# Recognition of LsrG by an antibody Fv

The starting design was an antibody Fv set against a helical face of the autoinducer 2-degrading protein LsrG from Planctomycetota. All structures and binding outcomes here were predicted by computation, and none was measured.

Target: MPQPEFAIAVTFEIKPEFVEQFHARILQQATDSLTKEPGCCQFDVLLDEAVPTTFFLYETYVDAAAFDAHKQTEHFADYDRAVADWVIGKSVRRLKMVSRS

Starting Fv: VH: DVQLQESGPSLVKPSQTLSLTCSVTGDSISSGFLSWIRKFPGNRLEYMGYVFGERVTFYNPSLKSRISITRDTSKNQYYLDLNSVTTEDTATYYCANTIKGYWGQGTLVTVSA VL: DIVLTQSPATLSVTPGNSVSLSCRASQSVNKNVHWYQQKSHESPRLLIKFATQRASGIPSRFSGSGSGTDFTLSINSVETEDFGMYFCQQSGSGPKTFGGGTKLEIK

The two are predicted to dock like this:
Amino acid sequence: MPQPEFAIAVTFEIKPEFVEQFHARILQQATDSLTKEPGCCQFDVLLDEAVPTTFFLYETYVDAAAFDAHKQTEHFADYDRAVADWVIGKSVRRLKMVSRS
Amino acid sequence: DVQLQESGPSLVKPSQTLSLTCSVTGDSISSGFLSWIRKFPGNRLEYMGYVFGERVTFYNPSLKSRISITRDTSKNQYYLDLNSVTTEDTATYYCANTIKGYWGQGTLVTVSA
Amino acid sequence: DIVLTQSPATLSVTPGNSVSLSCRASQSVNKNVHWYQQKSHESPRLLIKFATQRASGIPSRFSGSGSGTDFTLSINSVETEDFGMYFCQQSGSGPKTFGGGTKLEIK
Repeated sequence: MPQPEFAIAVTFEIKPEFVEQFHARILQQATDSLTKEPGCCQFDVLLDEAVPTTFFLYETYVDAAAFDAHKQTEHFADYDRAVADWVIGKSVRRLKMVSRS
Repeated sequence: DVQLQESGPSLVKPSQTLSLTCSVTGDSISSGFLSWIRKFPGNRLEYMGYVFGERVTFYNPSLKSRISITRDTSKNQYYLDLNSVTTEDTATYYCANTIKGYWGQGTLVTVSA
Repeated sequence: DIVLTQSPATLSVTPGNSVSLSCRASQSVNKNVHWYQQKSHESPRLLIKFATQRASGIPSRFSGSGSGTDFTLSINSVETEDFGMYFCQQSGSGPKTFGGGTKLEIK
């Protein structure tokens, strides 16, 4: 059974007027990645309780190549285009999985 | 089994404030979205705005100076206030969680002298 | 504001036949279009989200297609309970807007 070796931590700052749309669209993206990408192991969507315009994504992939494949999917391109004008800021950290409980 | 129910007056006079309540059962509203949508005579729908959490709101610019959407988590209720109404505000008003797809039954509000 | 133009305004169909309903946006909304059904004296019911995804509990005879500015709701083999109003709604840009609706009625 493959263990994920690679993780992505994403923080989004979203324009207040688009928080509802972003919430709905990112949940669909999580579903699309989990159902359409065999290399996507986990896709968690979290909302900052103190700053409700900040979303945090925790994504795990079998390896970095699987994440590169994720970024090449048509559903990712659709999502990326759909949300681009809603985003104030985005930060992405690429992470190697050292241990998983 | 989440349910939304609108309540408030069915008749409001011009220049007054229209105030509606959306009561939620079956789930806590503390971390949810709630939108207000209205349907005019002739089947035209208008998205009015939403509230999320304590501080995040969006109001349709066509209504921005007149509209307020608030909530009270202790009563599990959302509120719509629409100031300075005219007969053109006559519509059926719905509260909805459009992300989860739950809509109230709607309440008809008539604005008439 | 993005204008959604639905056509036709009224569509008469015999049960068992298939129909397509059109929604055209005044500018691209990518796939951020949703379809609702509303019967007399009922609240709107979500059928299709994000142009192509059936909502939970929606029969497979309903399907959606399109991207950008042109969107279609298809109903394969219309049933008598399908008659009513159909609205498209965009969530892609500016305030959310609805189309003017298509009335589906028995021929």

Binder residues carry H: (heavy chain) or L: (light chain), numbered sequentially along each chain; target residues have no prefix.

The heavy chain surrounded helical Glu20 with hydrogen bonds and covered nearby Val19, His23, Leu47 and Pro52. The light chain reached Arg25 and Gln28 and the helical residues Asp78, Arg81 and Trp86, forming salt bridges to Glu20 and Asp78. Each round mutated the incumbent, the best design up to that point.

## 1. H:E54D

H:Glu54, in CDR-H2, had no lasting contact with the target. With H:E54D, the binder was predicted to bind more readily, and the variant became the incumbent. The shorter aspartate made no lasting contact either, so the contacts did not explain the gain.

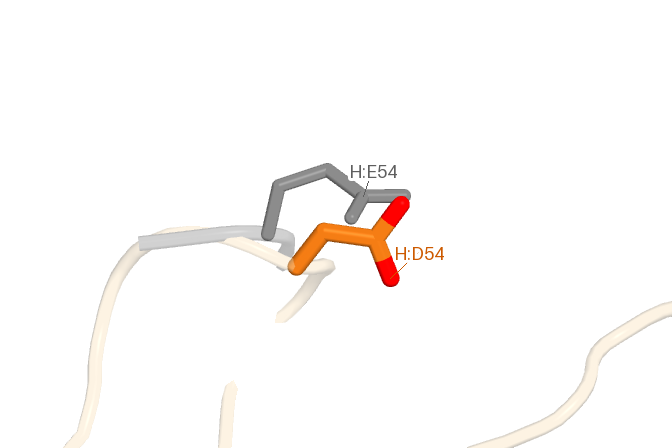
H:E54D, with no target residue near enough to draw; close-ups show old side chains in gray, new ones in orange and target residues in blue. Dashes in these pictures mark polar contacts in a single prediction; the text goes by what most predictions agree on, which may be fewer bonds.

## 2. L:K96Y

L:Lys96, in CDR-L3, formed a salt bridge with Glu20 and lay against Gln21. The model estimated that L:K96Y greatly diminished binding, and it was rejected. The complex could no longer be placed reliably. A neutral, bulky ring probably made a poor substitute for the positive charge beside Glu20.

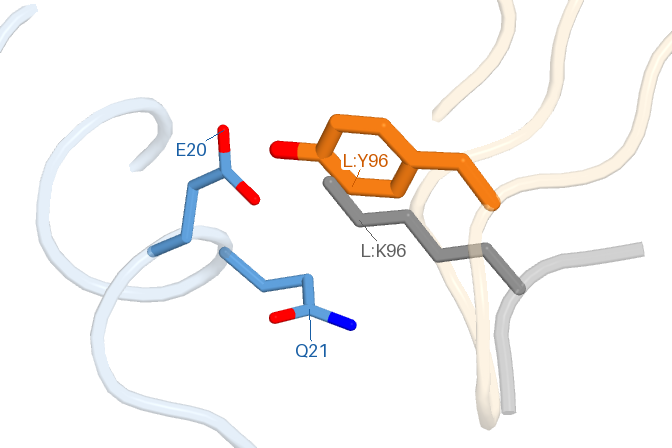
L:K96Y beside Glu20 and Gln21.

## 3. H:F52Y

H:Phe52, in CDR-H2, rested on Leu47 of a strand and Pro52 of a loop. Predicted binding stayed about level with H:F52Y, so phenylalanine remained. Tyrosine kept both contacts, suggesting that this nonpolar patch used the ring and gained little from a hydroxyl.

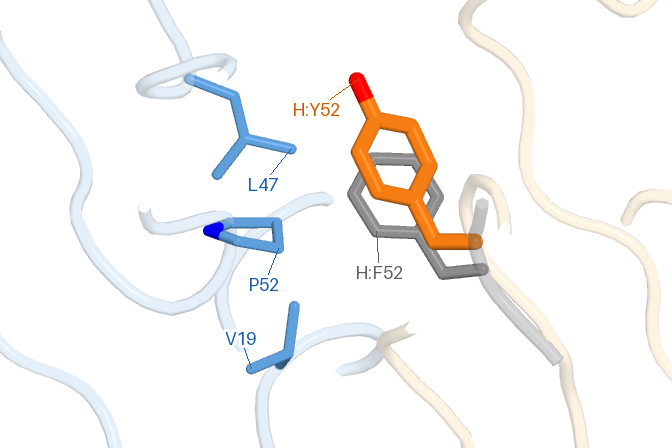
H:F52Y with Val19, Leu47 and Pro52.

## 4. L:S91I

L:Ser91, in CDR-L3, hydrogen-bonded to Gln21 through its backbone. For the L:S91I variant, the modelled interface bound better, and it became the incumbent. Isoleucine kept that bond and added packing against Gln21 and Trp86. The added nonpolar contact probably outweighed neighboring losses, including that of L:Phe50 with Gln28.

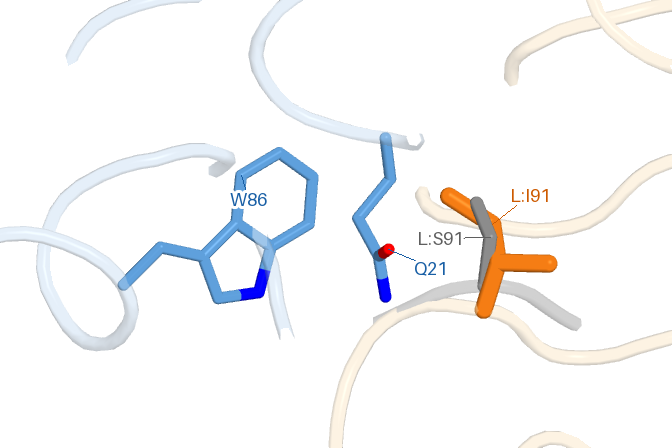
L:S91I with Gln21 and Trp86.

## 5. H:I99L

H:Ile99, in CDR-H3, lay along Glu20, His23 and Ala24. With H:I99L, the binder was expected to bind about as tightly, and the incumbent stood. Leucine held His23 and Ala24 but drew away from Glu20; this helical surface apparently accepted either isomer.

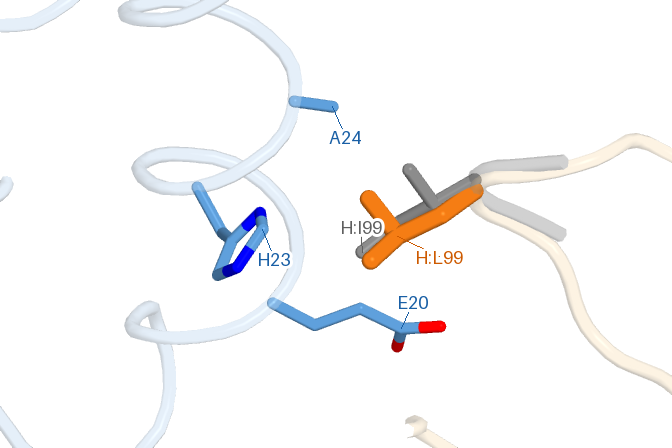
H:I99L beside Glu20, His23 and Ala24.

## 6. H:I99L/L:N32E/L:G94A

H:I99L returned with two light-chain mutations. L:Asn32, in CDR-L1, touched Ala82 and Trp86 and hydrogen-bonded to the Ala82 backbone; L:Gly94, in CDR-L3, only grazed Phe18. Once all three were introduced, the Fv became a tighter predicted binder and the new incumbent.

L:Glu32 exchanged the hydrogen bond for a salt bridge with Arg25, while L:Ala94 settled against Glu17 and Phe18. L:Ile91 lost its hold on Gln21. Since H:I99L alone had been neutral, the light-chain pair was the likelier source of the gain, though their shares were unresolved.

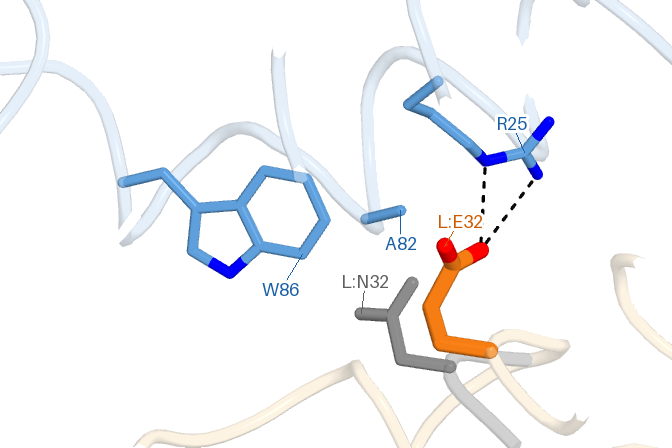
L:N32E with Arg25, Ala82 and Trp86.

## 7. L:N30S/L:V33L/L:K96S

In CDR-L1, L:Asn30 leaned on Arg81 and L:Val33 had no regular target partner; L:Lys96 still paired with Glu20. Carrying these mutations, the binder was predicted to bind far less readily and was discarded. L:Ser30 merely brushed Arg81, and neither L:Leu33 nor L:Ser96 engaged the target. The lost salt bridge was a plausible cause, echoing round 2, but was not isolated.

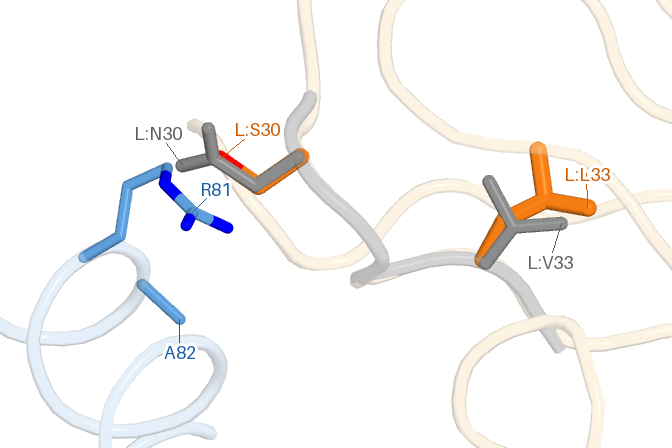
L:N30S/L:V33L with Arg81 and Ala82.

## 8. H:S35Q/L:G92E/L:A94G

H:Ser35, in CDR-H1, skimmed Glu20. In CDR-L3, the L:Gly92 backbone hydrogen-bonded to Trp86, and L:Ala94 touched Glu17 and Phe18. The model estimated that the combination sharply diminished binding, and the incumbent stayed.

H:Gln35 gained a hydrogen bond to Glu20. However, L:Glu92, although keeping its backbone bond, brought negative charge close to Asp85, and L:Gly94 lost its contacts. Repulsion and lost packing may both have contributed.

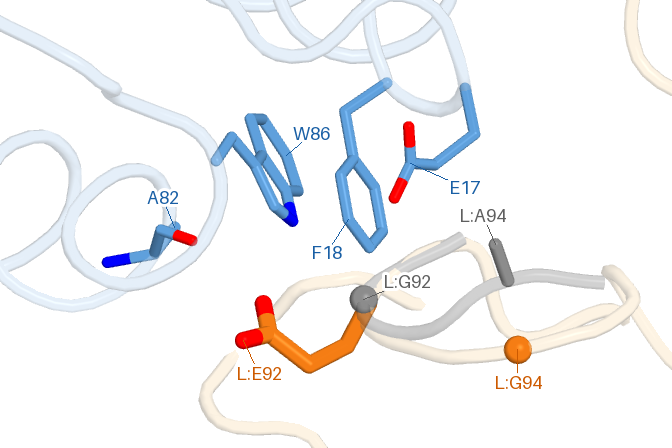
L:G92E/L:A94G with Glu17, Phe18, Ala82 and Trp86.

## 9. L:E32V

L:Glu32 paired with Arg25 and lay against Ala82 and Trp86. Predicted binding fell steeply with L:E32V, so glutamate was retained. Valine still touched Ala82 and Trp86 but lost Arg25, and renewed contact between L:Ile91 and Gln21 did not compensate. This single mutation pointed to the salt bridge as a major contribution.

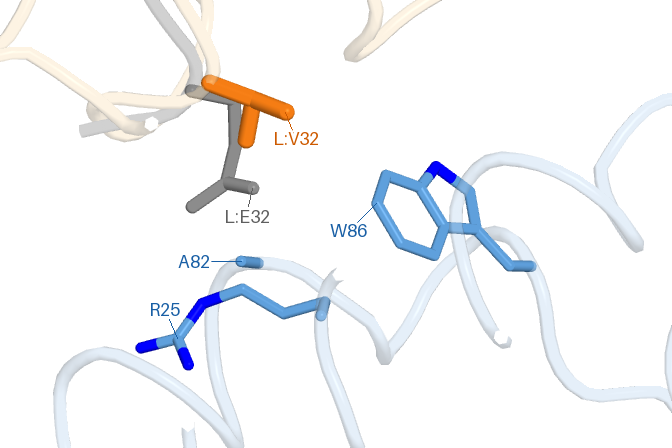
L:E32V with Arg25, Ala82 and Trp86.

## 10. H:F33N

H:Phe33, in CDR-H1, covered Glu20 and His23. For the H:F33N variant, the modelled interface bound much as before, and it was not adopted. Asparagine scarcely reached Glu20, but H:Phe52 gained contact with Val19 and H:Val56 with Pro16, perhaps offsetting the missing ring.

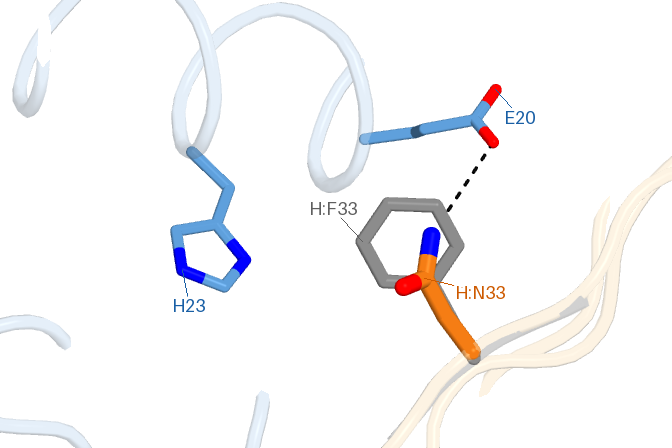
H:F33N beside Glu20 and His23.

## 11. H:V56L

H:Val56, in CDR-H2, rested on Pro52. With H:V56L, the binder was expected to bind more tightly, and it replaced the incumbent. The longer leucine reached Val19 as well as Pro52, probably burying more of this hydrophobic patch.

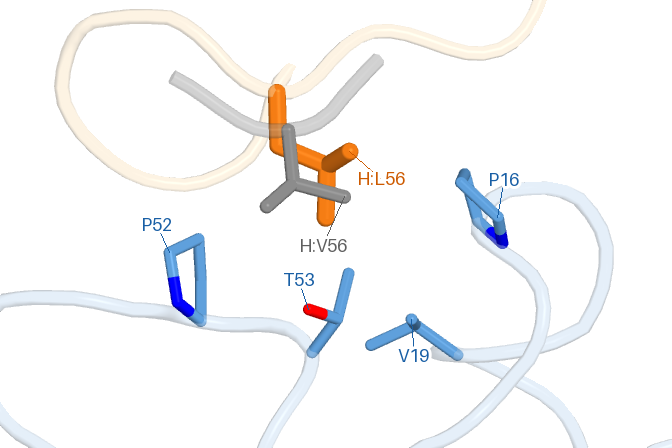
H:V56L with Pro16, Val19, Pro52 and Thr53.

## 12. L:I91V/L:S93G

In CDR-L3, L:Ile91 now only brushed Gln21 and Trp86, and L:Ser93 grazed Phe18 and Gln21. Once both mutations were introduced, the Fv became a tighter predicted binder and was carried forward.

L:Val91 remained marginal, whereas the L:Gly93 backbone hydrogen-bonded to Gln21. Further bonds linked L:Asn30 to the Arg81 backbone and L:Gln53 to Gln28, although H:Thr98 lost its bond to Glu20. Smaller residues may have let the loop settle, but neither mutation was tested alone.

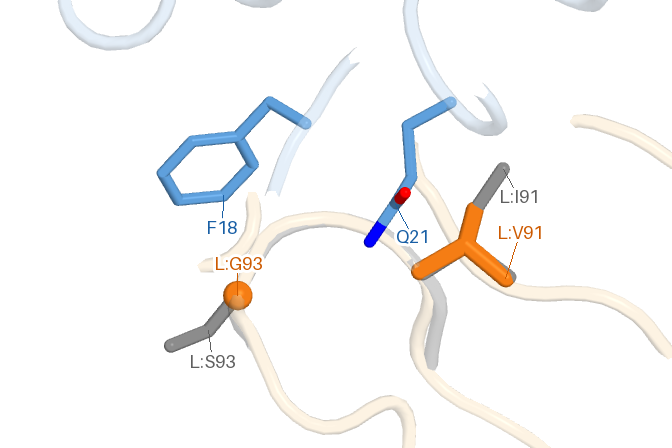
L:I91V/L:S93G with Phe18 and Gln21.

## 13. H:F33L

In this incumbent, H:Phe33 spanned Val19, Glu20 and His23. With H:F33L, the binder was predicted to bind less readily, and phenylalanine stayed. Leucine touched only Glu20, while neighboring contacts rearranged. Reduced coverage was at best a partial explanation, since the smaller asparagine had been tolerated in an earlier incumbent.

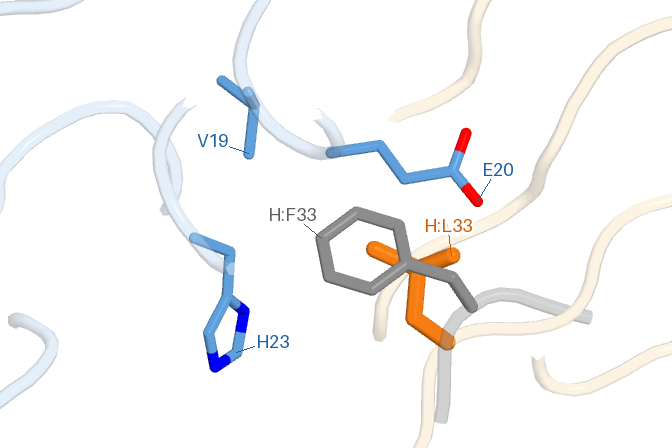
H:F33L beside Val19, Glu20 and His23.

## 14. H:F33Y/H:Y50D/L:G92F

Alongside H:Phe33, H:Tyr50 of CDR-H2 pressed against Glu20, while the L:Gly92 backbone bonded to Trp86. The model estimated that these mutations severely diminished binding, and they were dropped. No dependable arrangement of the complex emerged. Aspartate may have repelled Glu20, or phenylalanine crowded CDR-L3, but the effects could not be separated.

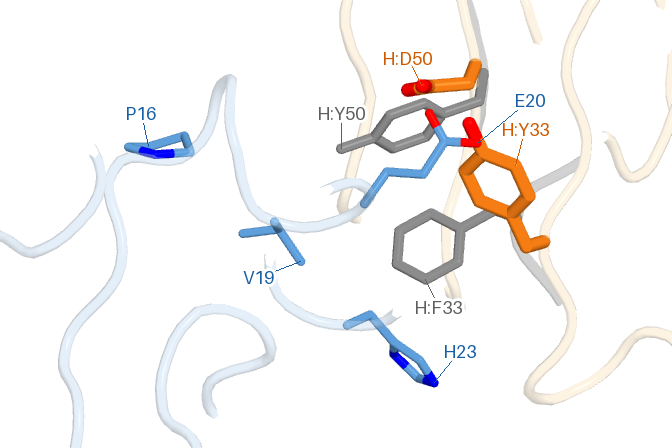
H:F33Y/H:Y50D overlaid on the incumbent's pose, with Pro16, Val19, Glu20 and His23.

## 15. H:F58N/L:N30L/L:V91L

H:Phe58, in CDR-H2, lay against Glu17. L:Asn30 touched Arg81 and Ala82 and bonded to the Arg81 backbone, while L:Val91 skimmed Gln21 and Trp86. Predicted binding dropped markedly with the three mutations, leaving the incumbent in place.

H:Asn58 still touched Glu17 and L:Leu91 met Gln21, but L:Leu30 lost Ala82 and the hydrogen bond. L:Glu32 also left Trp86, and L:Gln53 lost its bond to Gln28. A loosened light-chain grip probably outweighed new heavy-chain hydrogen bonds.

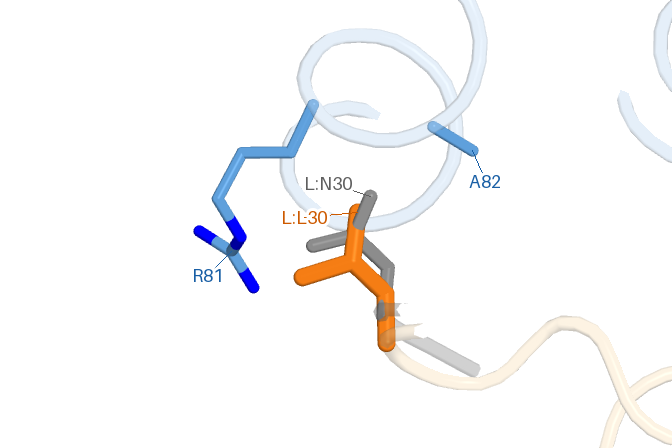
L:N30L with Arg81 and Ala82.

## 16. H:Y50Q/H:T98D/L:G93A

H:Tyr50 lay against Glu20, which H:Thr98 of CDR-H3 grazed, and the L:Gly93 backbone bonded to Gln21. For this variant, the modelled interface bound much worse, and it was rejected.

H:Gln50 maintained contact, but H:Asp98 placed a like charge beside Glu20, which lost its hydrogen bond from framework H:Tyr47. L:Ala93 no longer bonded to Gln21. Repulsion was a likely contributor, though not an isolated one.

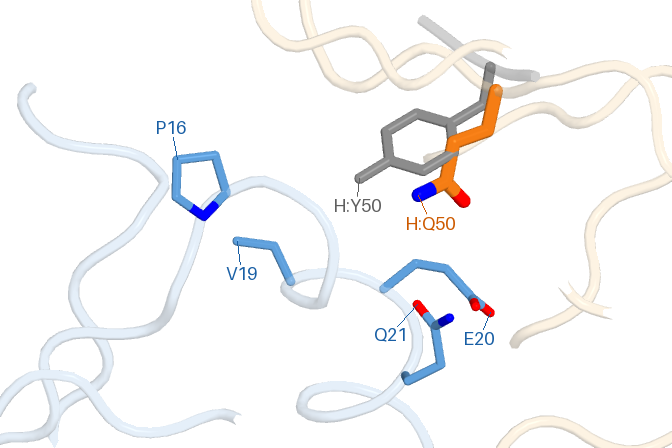
H:Y50Q with Pro16, Val19, Glu20 and Gln21.

## The resulting design

The best design came from round 12 and differed from the start by H:E54D/H:V56L/H:I99L/L:N32E/L:S91V/L:S93G/L:G94A. It was predicted to bind far better than the starting Fv, with a confidently modelled interface.

Final Fv: VH: DVQLQESGPSLVKPSQTLSLTCSVTGDSISSGFLSWIRKFPGNRLEYMGYVFGDRLTFYNPSLKSRISITRDTSKNQYYLDLNSVTTEDTATYYCANTLKGYWGQGTLVTVSA VL: DIVLTQSPATLSVTPGNSVSLSCRASQSVNKEVHWYQQKSHESPRLLIKFATQRASGIPSRFSGSGSGTDFTLSINSVETEDFGMYFCQQVGGAPKTFGGGTKLEIK

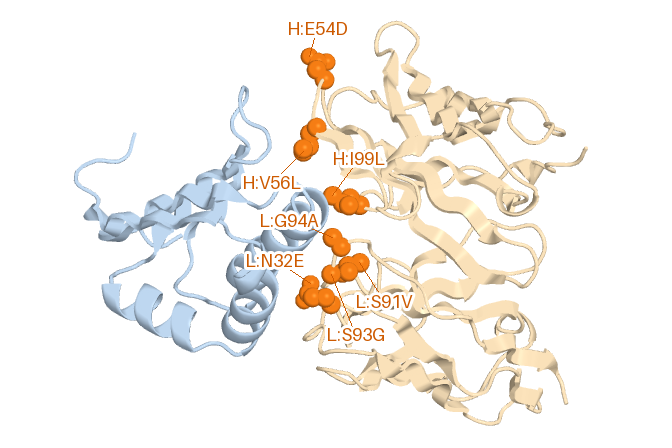
The final complex, with the target in pale blue, the binder in pale orange and side chains differing from the start as orange spheres.

## What LsrG asked of a binder

The predictions favored complementary charges on the helical face: lysine at L:96 for Glu20 and glutamate at L:32 for Arg25. H:Tyr47 and H:Tyr50 also held Glu20, and L:Lys31 paired with Asp78, although that pairing was never tested.

The hydrophobic patch of Val19, Leu47 and Pro52 favored leucine at H:56 and accepted phenylalanine or tyrosine at H:52. Leucine or isoleucine served at H:99, over His23 and Ala24. Phenylalanine outperformed leucine at H:33, though asparagine was tolerated. Aspartate at H:54 helped for no visible reason.

In CDR-L3, isoleucine had improved on serine at L:91. The best design combined valine there with glycines at L:92 and L:93, whose backbones bonded to Trp86 and Gln21, and alanine at L:94 against Glu17 and Phe18.

The predictions argued most clearly against breaking the Glu20 or Arg25 salt bridge. More tentatively, because the evidence came from combined mutations, they disfavored acidic side chains near Glu20 or Asp85, enlarging the two CDR-L3 glycines, and replacing L:Asn30 beside Arg81.